Scientist: A tryptophan in a loop, next to a phenylalanine, marks this site on a catechol 2,3-dioxygenase-like lactoylglutathione lyase family enzyme from Actinomycetes.

The target sequence is: MKLDAISIITADMPAAVRFYSALGLQLLSGGPDAPHTEFSSGGIRVLLDTEEVVLGIDPEWTRPSGGQAMSLAFDCSSPAAVDSTFAQLTSPGTEGGPIAGVANEPWDAFWGQRYAVITDPDGNTVDLFAALDQQPADG

The starting minibinder, of 93 residues, is: SIGRLSPAEIFRIYNRVLERNAERWARSGRSQPELMNEAMELLFQEVRREAGSEGEDEEADINAFKAFARRNRPRIMRRFYRALREARRRLAQ

Here is the predicted structure of the unmutated complex.
């Protein structure tokens, strides 16, 4: 058995497409004006559906509240890539404004990774990480 | 070595570290990454004490603990954020 896809329901498809494109995921179909968009991330599909599409299929659907039940974590492959991806997604000076919220700016986590925590346009937590060349406590 | 303790035991110690410190952290104005790194340092010290390994190879214990923390980072981070959020809520009352 193999995980084939995860599904995200978005209130803002243009923003969500910008966010997942900026993470370097490959757009397979759809786009900012589509009711359904698909990305590839290392053999797993990331599916985006508008709220309108989901309500048309399941009229009883409601957006979960009260806390995050799951999160995504992306290995950026290097500490520099953690920082540059974070800056790209959160820059207040980019045209159109930042597309990610900030939970934690990049830091050298005790467990030996460069680490940042952001949120996608729908408030889902997304971790950016990479192994450090040397552990912070090298330690 | 700290390998004498199960993950469940380490998380029970973590809860105590969080309970002891969350209010102080919430008042401090320090960044959450800085506070999370302090929480991990405090947890490591308590884990070594509870495992009875303070007279043993500390570097081996540090490496094992960092590996444990890396494997369990989602749970470690969720508990930290929850503890800090609850402390802030109590201080606002």
């Amino acid at each position: 058995m193999k995980l084939d896809a995860i599904s995200i329901i978005t209130a803002d498809m243009p923003a969500a497409v910008r966010f997942y494109s900026a993470l370097g995921l490959q757009l397979l179909s759809g786009g900012p004006d589509a009711p359904h968009t698909e990305f590839s991330s290392g053999g797993i599909r990331v599916l985006l559906d508008t709220e309108e599409v989901v309500l048309g299929i399941d009229p009883e659907w409601t957006r979960p509240s009260g806390g995050q039940a799951m999160s995504l974590a992306f290995d950026c492959s290097s500490p520099a890539a953690v920082d540059s991806t974070f800056a790209q997604l959160t820059s207040p000076g980019t045209e159109g404004g930042p597309i990610a919220g900030v939970a934690n700016e990049p830091w050298d986590a005790f467990w030996g990774q460069r680490y940042a925590v952001i949120t996608d346009p729908d408030g889902n937590t997304v971790d950016l990480f990479a192994a450090l060349d040397q552990q912070p406590a090298d330690g | 070595s700290i390998g004498r303790l199960s993950p469940a035991e380490i998380f029970r110690i973590y809860n105590r570290v969080l309970e002891r410190n969350a209010e102080r952290w919430a008042r401090s104005g320090r960044s959450q990454p800085e506070l999370m790194n302090e929480a991990m340092e405090l947890l490591f010290q308590e884990v070594r004490r509870e495992a009875g390994s303070e007279g043993e190879d500390e570097e081996a214990d540090i490496n094992a603990f960092k590996a444990f923390a890396r494997r369990n980072r989602p749970r470690i981070m969720r508990r930290f954020y929850r503890a800090l959020r609850e402390a802030r809520r109590r201080l606002a009352q």

How do they meet?

Colleague: The structures are predicted, and every binding outcome is computed from them rather than measured. The binder's second and third helices meet that loop pair, Phe110 and Trp111, and strand residues including Asn104, Trp107 and Tyr115. Residues numbered above 100 are the target's, and the rest are the binder's unless I say otherwise.

Scientist: What does E41V+R73Y do to the starting design?

Colleague: It is predicted to be very damaging. Glu41 originally rests on Phe110, while Arg73 lies against Trp111 and hydrogen-bonds to Tyr115. The variant has no reliable placement, and neither mutation can be blamed alone.

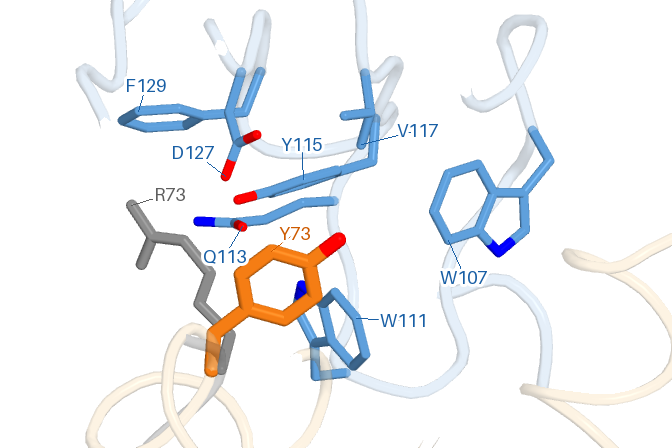
R73Y is laid onto the starting pose near target Trp111 and Tyr115, with the old side chain gray, the new one orange and target residues blue. In every panel, a dashed line is a polar contact in that particular model; only those that persist from model to model count as bonds in the text.

Scientist: And N37L+F65I?

Colleague: Predicted affinity decreases sharply. Asn37, in the second helix, hydrogen-bonds to Trp107 and the backbone of Asp108 and Phe110, while Phe65 touches Phe110. Leucine's side chain cannot make those bonds, though either mutation could contribute.

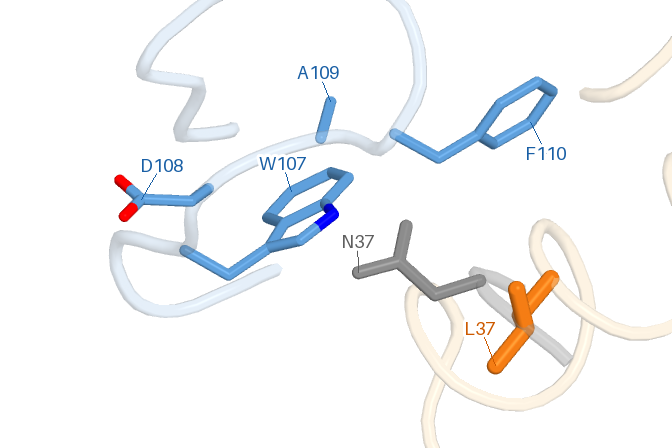
N37L is shown with target Trp107, Asp108 and Phe110.

Scientist: How about Q32M+R70M?

Colleague: That design is a poorer predicted binder. Gln32 only grazes Ala103 and Asn104, but Arg70 contacts Gln113 and hydrogen-bonds to the Trp111 backbone. Losing that bond may matter, but there is no dependable pose to check.

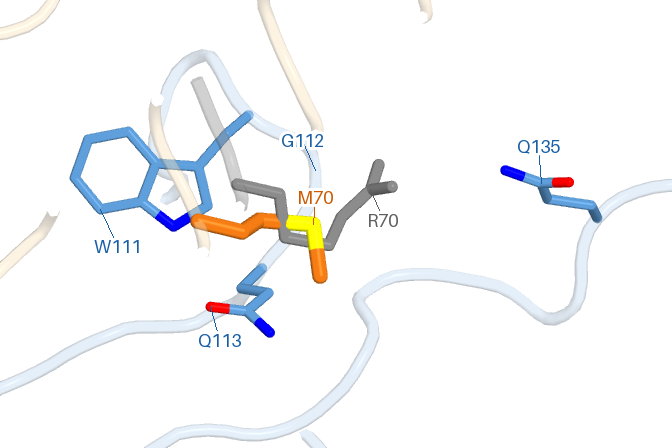
R70M appears beside target Trp111 and Gln113.

Scientist: What happens with P33G?

Colleague: Predicted binding is greatly improved, and this becomes the current lead. Proline rests against Asn104 and Trp107, whereas glycine hydrogen-bonds to both through its backbone. Gln32 also gains a bond to the Ala103 backbone, and Met36 reaches Trp107. Removing the ring frees a backbone NH and probably lets the second helix settle closer.

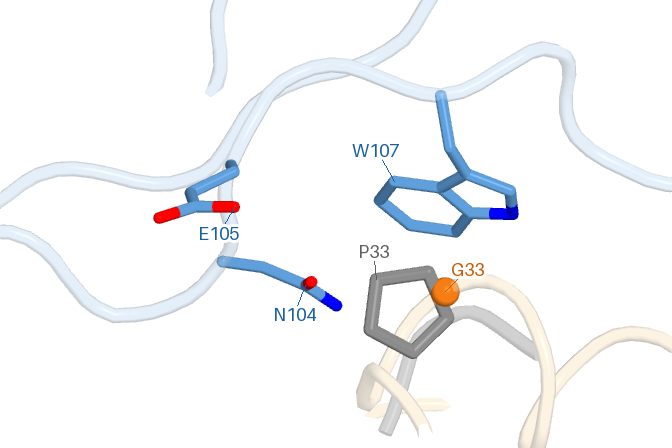
P33G is shown near target Asn104 and Trp107.

Scientist: With that glycine carried forward, what about G33T?

Colleague: It is computed to be strongly unfavorable. The model no longer places the binder with confidence. Threonine's branched side chain may obstruct the close backbone approach to Asn104 and Trp107.

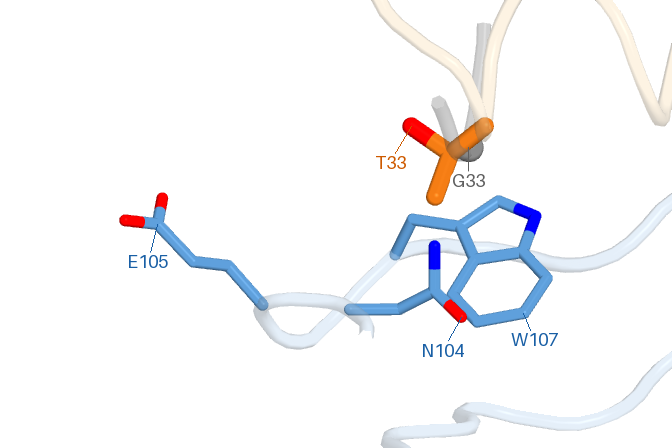
G33T is drawn with target Asn104 and Trp107.

Scientist: What does R73G do?

Colleague: Predicted binding is greatly reduced. Arginine's packing against Trp111 and its bond to Tyr115 vanish, and glycine only brushes Tyr115 and Asp127. Met77 also leaves Trp111 for Trp107, although Met40 gains Trp111 and Arg78 bonds to target Ser71. Having no side chain here may leave a gap or loosen the third helix.

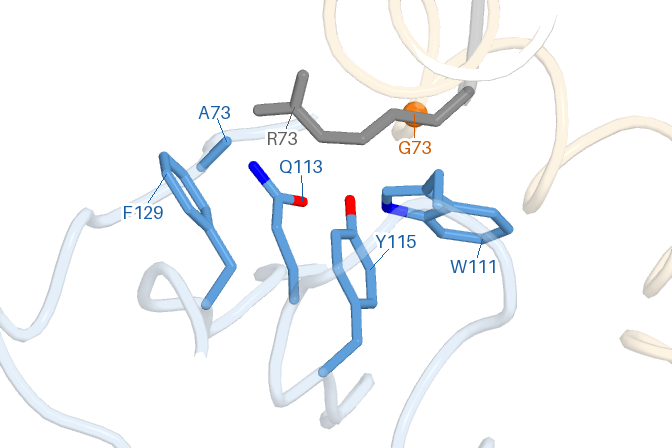
R73G appears with target Trp111, Gln113 and Tyr115.

Scientist: And N37S?

Colleague: It is a far poorer predicted binder, with no trustworthy pose. Serine is polar but shorter than asparagine, so it probably cannot bridge Trp107 and the backbone of Asp108 and Phe110.

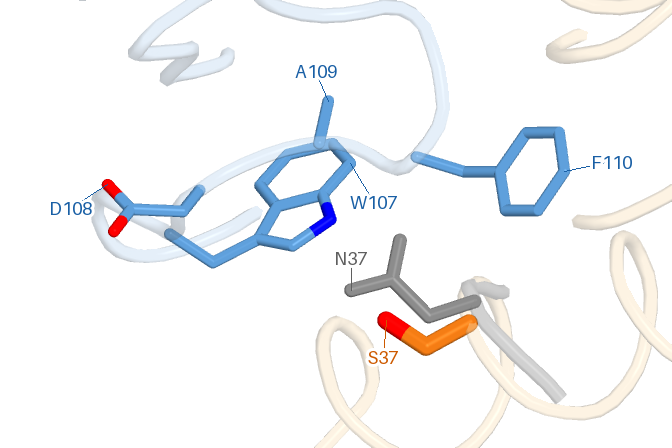
N37S is laid onto the earlier pose beside target Trp107, Asp108 and Phe110.

Scientist: How does E41R fare?

Colleague: It is predicted to be tolerated, with about the same result as the current lead, which stays. Glutamate skims Phe110 and arginine packs against it more fully. Since reversing the charge matters so little, this position seems peripheral.

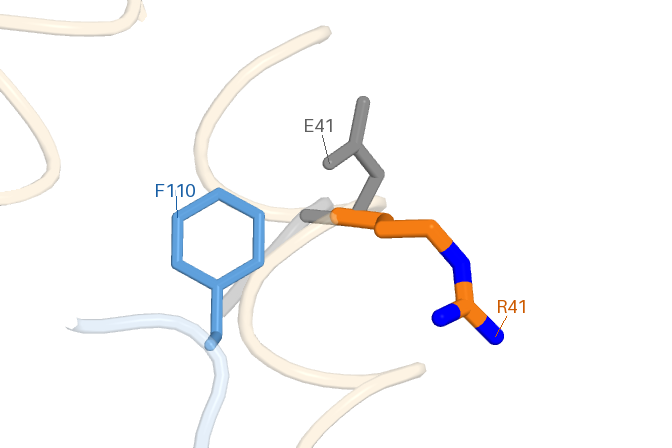
E41R is shown next to target Phe110.

Scientist: What about K66A?

Colleague: Predicted affinity decreases steeply. Lys66, in the third helix, lies against Phe110 and Trp111. The variant's pose is uncertain, but alanine presumably lacks the reach that lets lysine's hydrocarbon stem cover those rings.

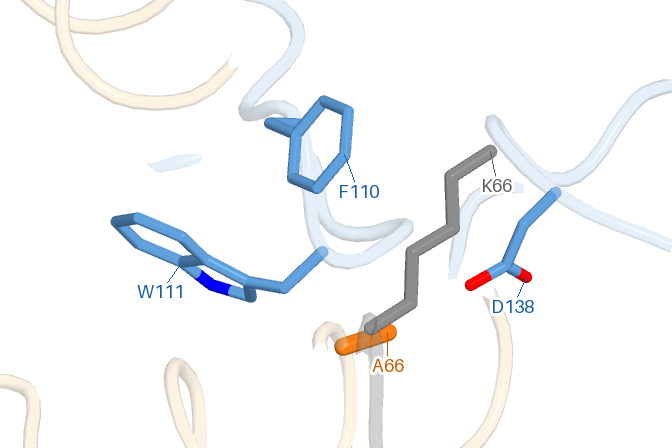
K66A is drawn beside target Phe110 and Trp111.

Scientist: And N37D+I62L?

Colleague: The pair is computed to be highly unfavorable. It alters both the Asn37 hydrogen bonds and the Ile62 contact with Phe110. No convincing complex emerges, and this design cannot separate the two effects.

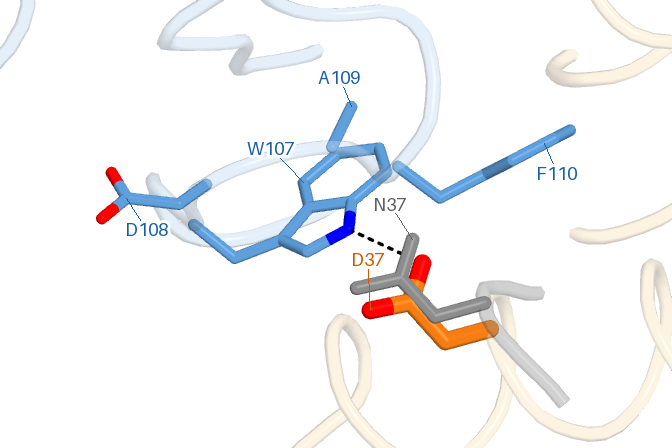
N37D, from this pair, appears with target Trp107, Asp108 and Phe110.

Scientist: What does N37D do alone?

Colleague: It is predicted to be severely damaging even without I62L, and again the pose is unresolved. Aspartate has asparagine's shape but trades the amide's hydrogen-bond donor for a negative charge, which probably suits the backbone carbonyls around Asp108 and Phe110 poorly.

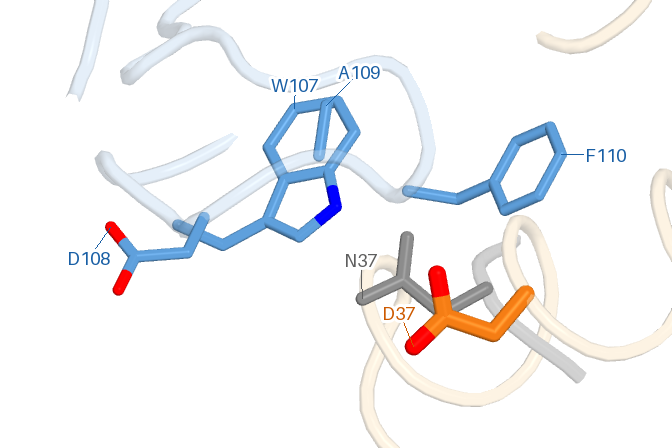
N37D is shown among target Trp107, Asp108, Ala109 and Phe110.

Scientist: How about M36Y+R70S?

Colleague: Predicted binding is much reduced. Met36 fits against Trp107 and Trp111, where tyrosine may be too bulky, and serine is probably too short to keep Arg70's bond to the Trp111 backbone. Without a reliable pose, both explanations remain open.

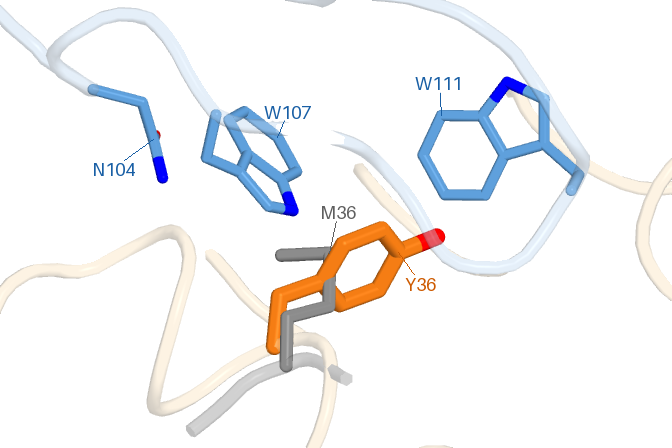
M36Y is drawn with target Trp107 and Trp111.

Scientist: And A69Q?

Colleague: This is a much poorer predicted binder. Ala69 sits directly against Trp111, so glutamine plausibly crowds the ring, although the variant cannot be positioned well enough to show it.

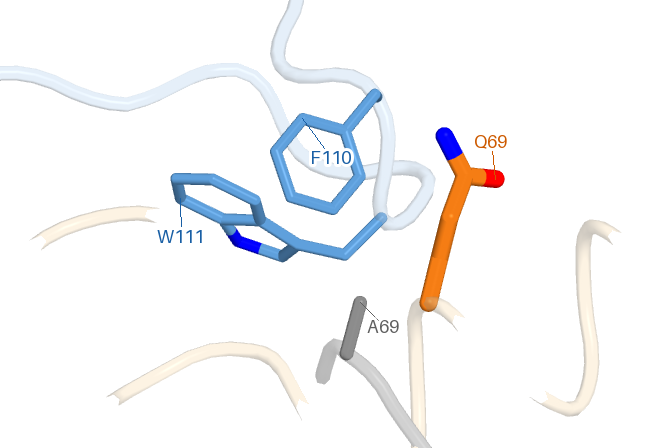
A69Q appears near target Phe110 and Trp111.

Scientist: What comes of N37I+E41K?

Colleague: Predicted affinity decreases greatly, leaving no credible pose. Isoleucine cannot replace Asn37's side-chain hydrogen bonds. Position 41, beside Phe110, accepts a positive charge in E41R, so N37I is the likelier cause, though it is not isolated.

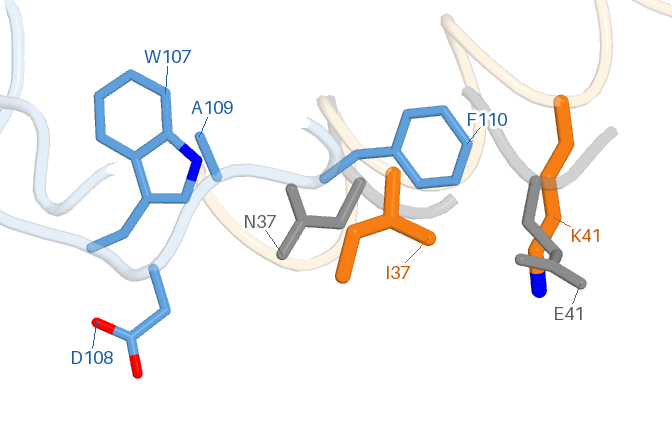
N37I+E41K is shown with target Trp107, Asp108 and Phe110.

Scientist: And N37E+R70W?

Colleague: Together they are predicted to be very damaging. Glutamate is longer than asparagine and lacks its donor, while tryptophan puts a rigid ring where Arg70 meets Trp111 and Gln113. Either could disrupt the fit, and the new contacts cannot be read reliably.

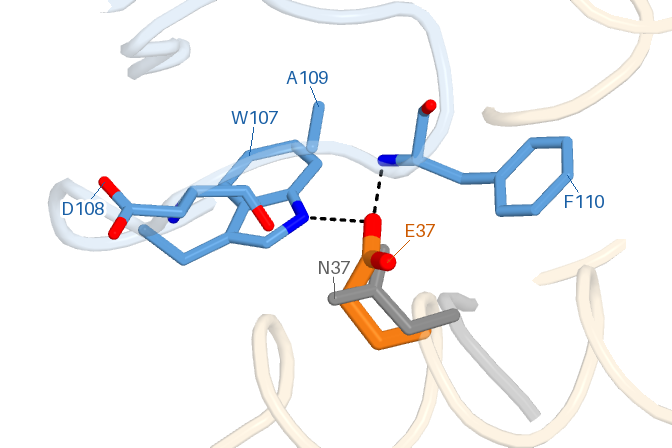
N37E is drawn beside target Trp107, Asp108 and Phe110.

Scientist: What does Q32L do?

Colleague: Predicted binding is essentially unchanged, so the current lead keeps glutamine. Leucine exchanges the bond to the Ala103 backbone for packing against Asn104, and Lys66 loses touch with Trp111. The gains and losses may roughly cancel.

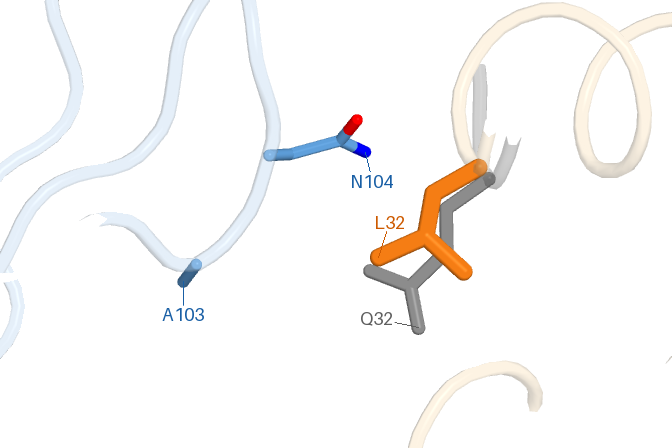
Q32L appears with target Ala103 and Asn104.

Scientist: How about M36V+Y81L?

Colleague: Predicted affinity increases, and both mutations join the current lead. Valine keeps methionine's contacts with Trp107 and Trp111. Leu81 gives up tyrosine's hydrogen bond to Asn104 and rests on Ala103, while Gln32 now bonds to Asn104. Arg73 adds a bond to Gln113 and contact with Phe129, though Met77 leaves Tyr115. Smaller hydrophobic side chains may seat the helices better, but neither mutation can take the credit alone.

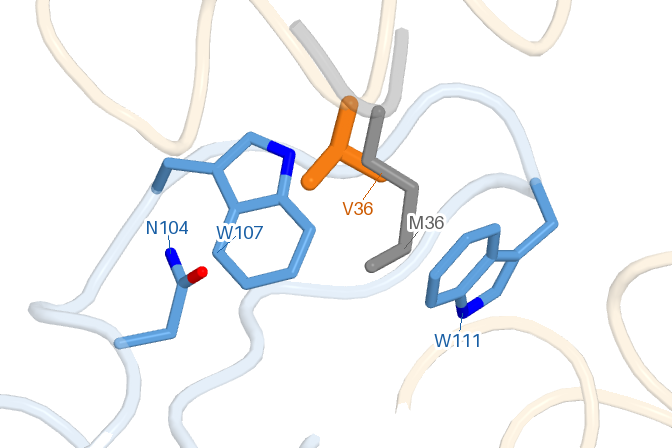
M36V is shown near target Asn104, Trp107 and Trp111.

Scientist: On that background, what about R73A?

Colleague: It is computed to be favorable and is carried forward. Alanine loses the bonds to Gln113 and Tyr115 and the contact with Phe129, yet still touches Trp111 and Tyr115. Ile76 now reaches Trp111, Met77 regains Tyr115, and Arg78 bonds to target Ser71. Unlike glycine, alanine offers a methyl group and favors a helix, which may explain the contrast, though the backgrounds also differ.

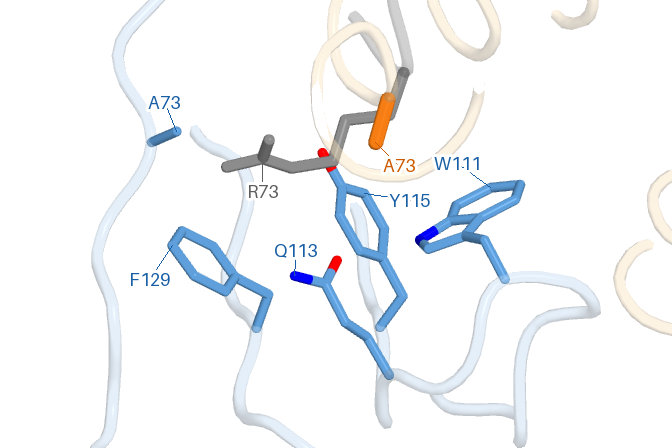
R73A is drawn with target Trp111, Gln113 and Tyr115.

Scientist: And N37K+K66L?

Colleague: Predicted binding is sharply reduced. Lys37 finds no stable contact to replace asparagine's bonds, and Leu66 keeps Phe110 but loses Trp111. Gly33's bond to Trp107 also goes, as do the contacts of Met40 with Trp111 and Glu41 with Phe110. The pair seems to unseat the second helix.

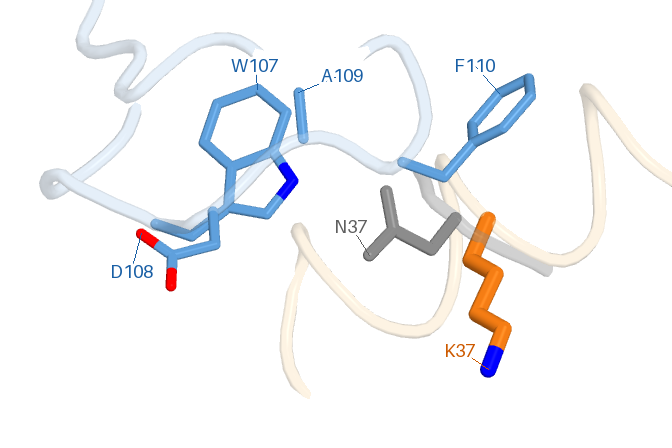
N37K appears beside target Trp107, Asp108 and Phe110.

Scientist: Which design is best overall?

Colleague: The one carrying P33G+M36V+R73A+Y81L, a far better predicted binder than the start, with a confidently modelled interface.

Its sequence is: SIGRLSPAEIFRIYNRVLERNAERWARSGRSQGELVNEAMELLFQEVRREAGSEGEDEEADINAFKAFARRNAPRIMRRFLRALREARRRLAQ

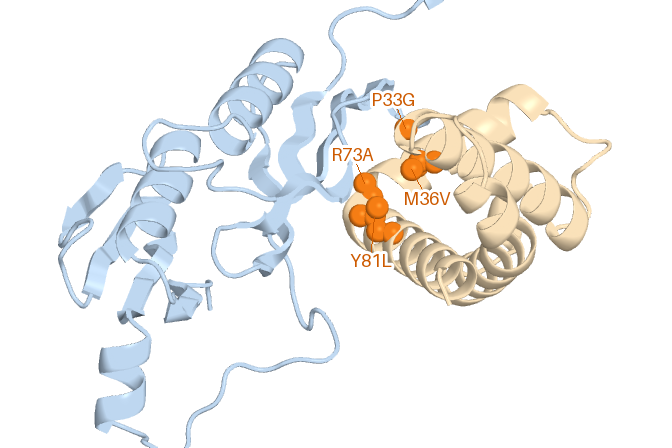
The whole final complex shows the target in pale blue and the binder in pale orange, with orange spheres for the side chains that differ from the start.

Scientist: So what does this target want from a binder?

Colleague: The predictions favor a precise polar anchor surrounded by close packing on aromatic rings. Asn37 supplies the anchor, bonding to Trp107 and the backbone of Asp108 and Phe110, and Gly33 brings the binder's backbone up to Trp107.

Around Phe110 and Trp111, they favor hydrophobic cover from Val36, Met40, Ile62, Phe65 and Ile76, small alanines at 69 and 73, and the long side chains of Lys66 and Arg70, though Arg70 is only ever changed alongside another residue. Met77 and Leu81 extend the packing over the strands, and Arg78 forms a salt bridge with Asp127. Positions 32 and 41 appear more forgiving.

The predictions argue against replacing Asn37, even with serine or aspartate, and against proline or threonine at 33, alanine at 66, glutamine at 69 and glycine at 73.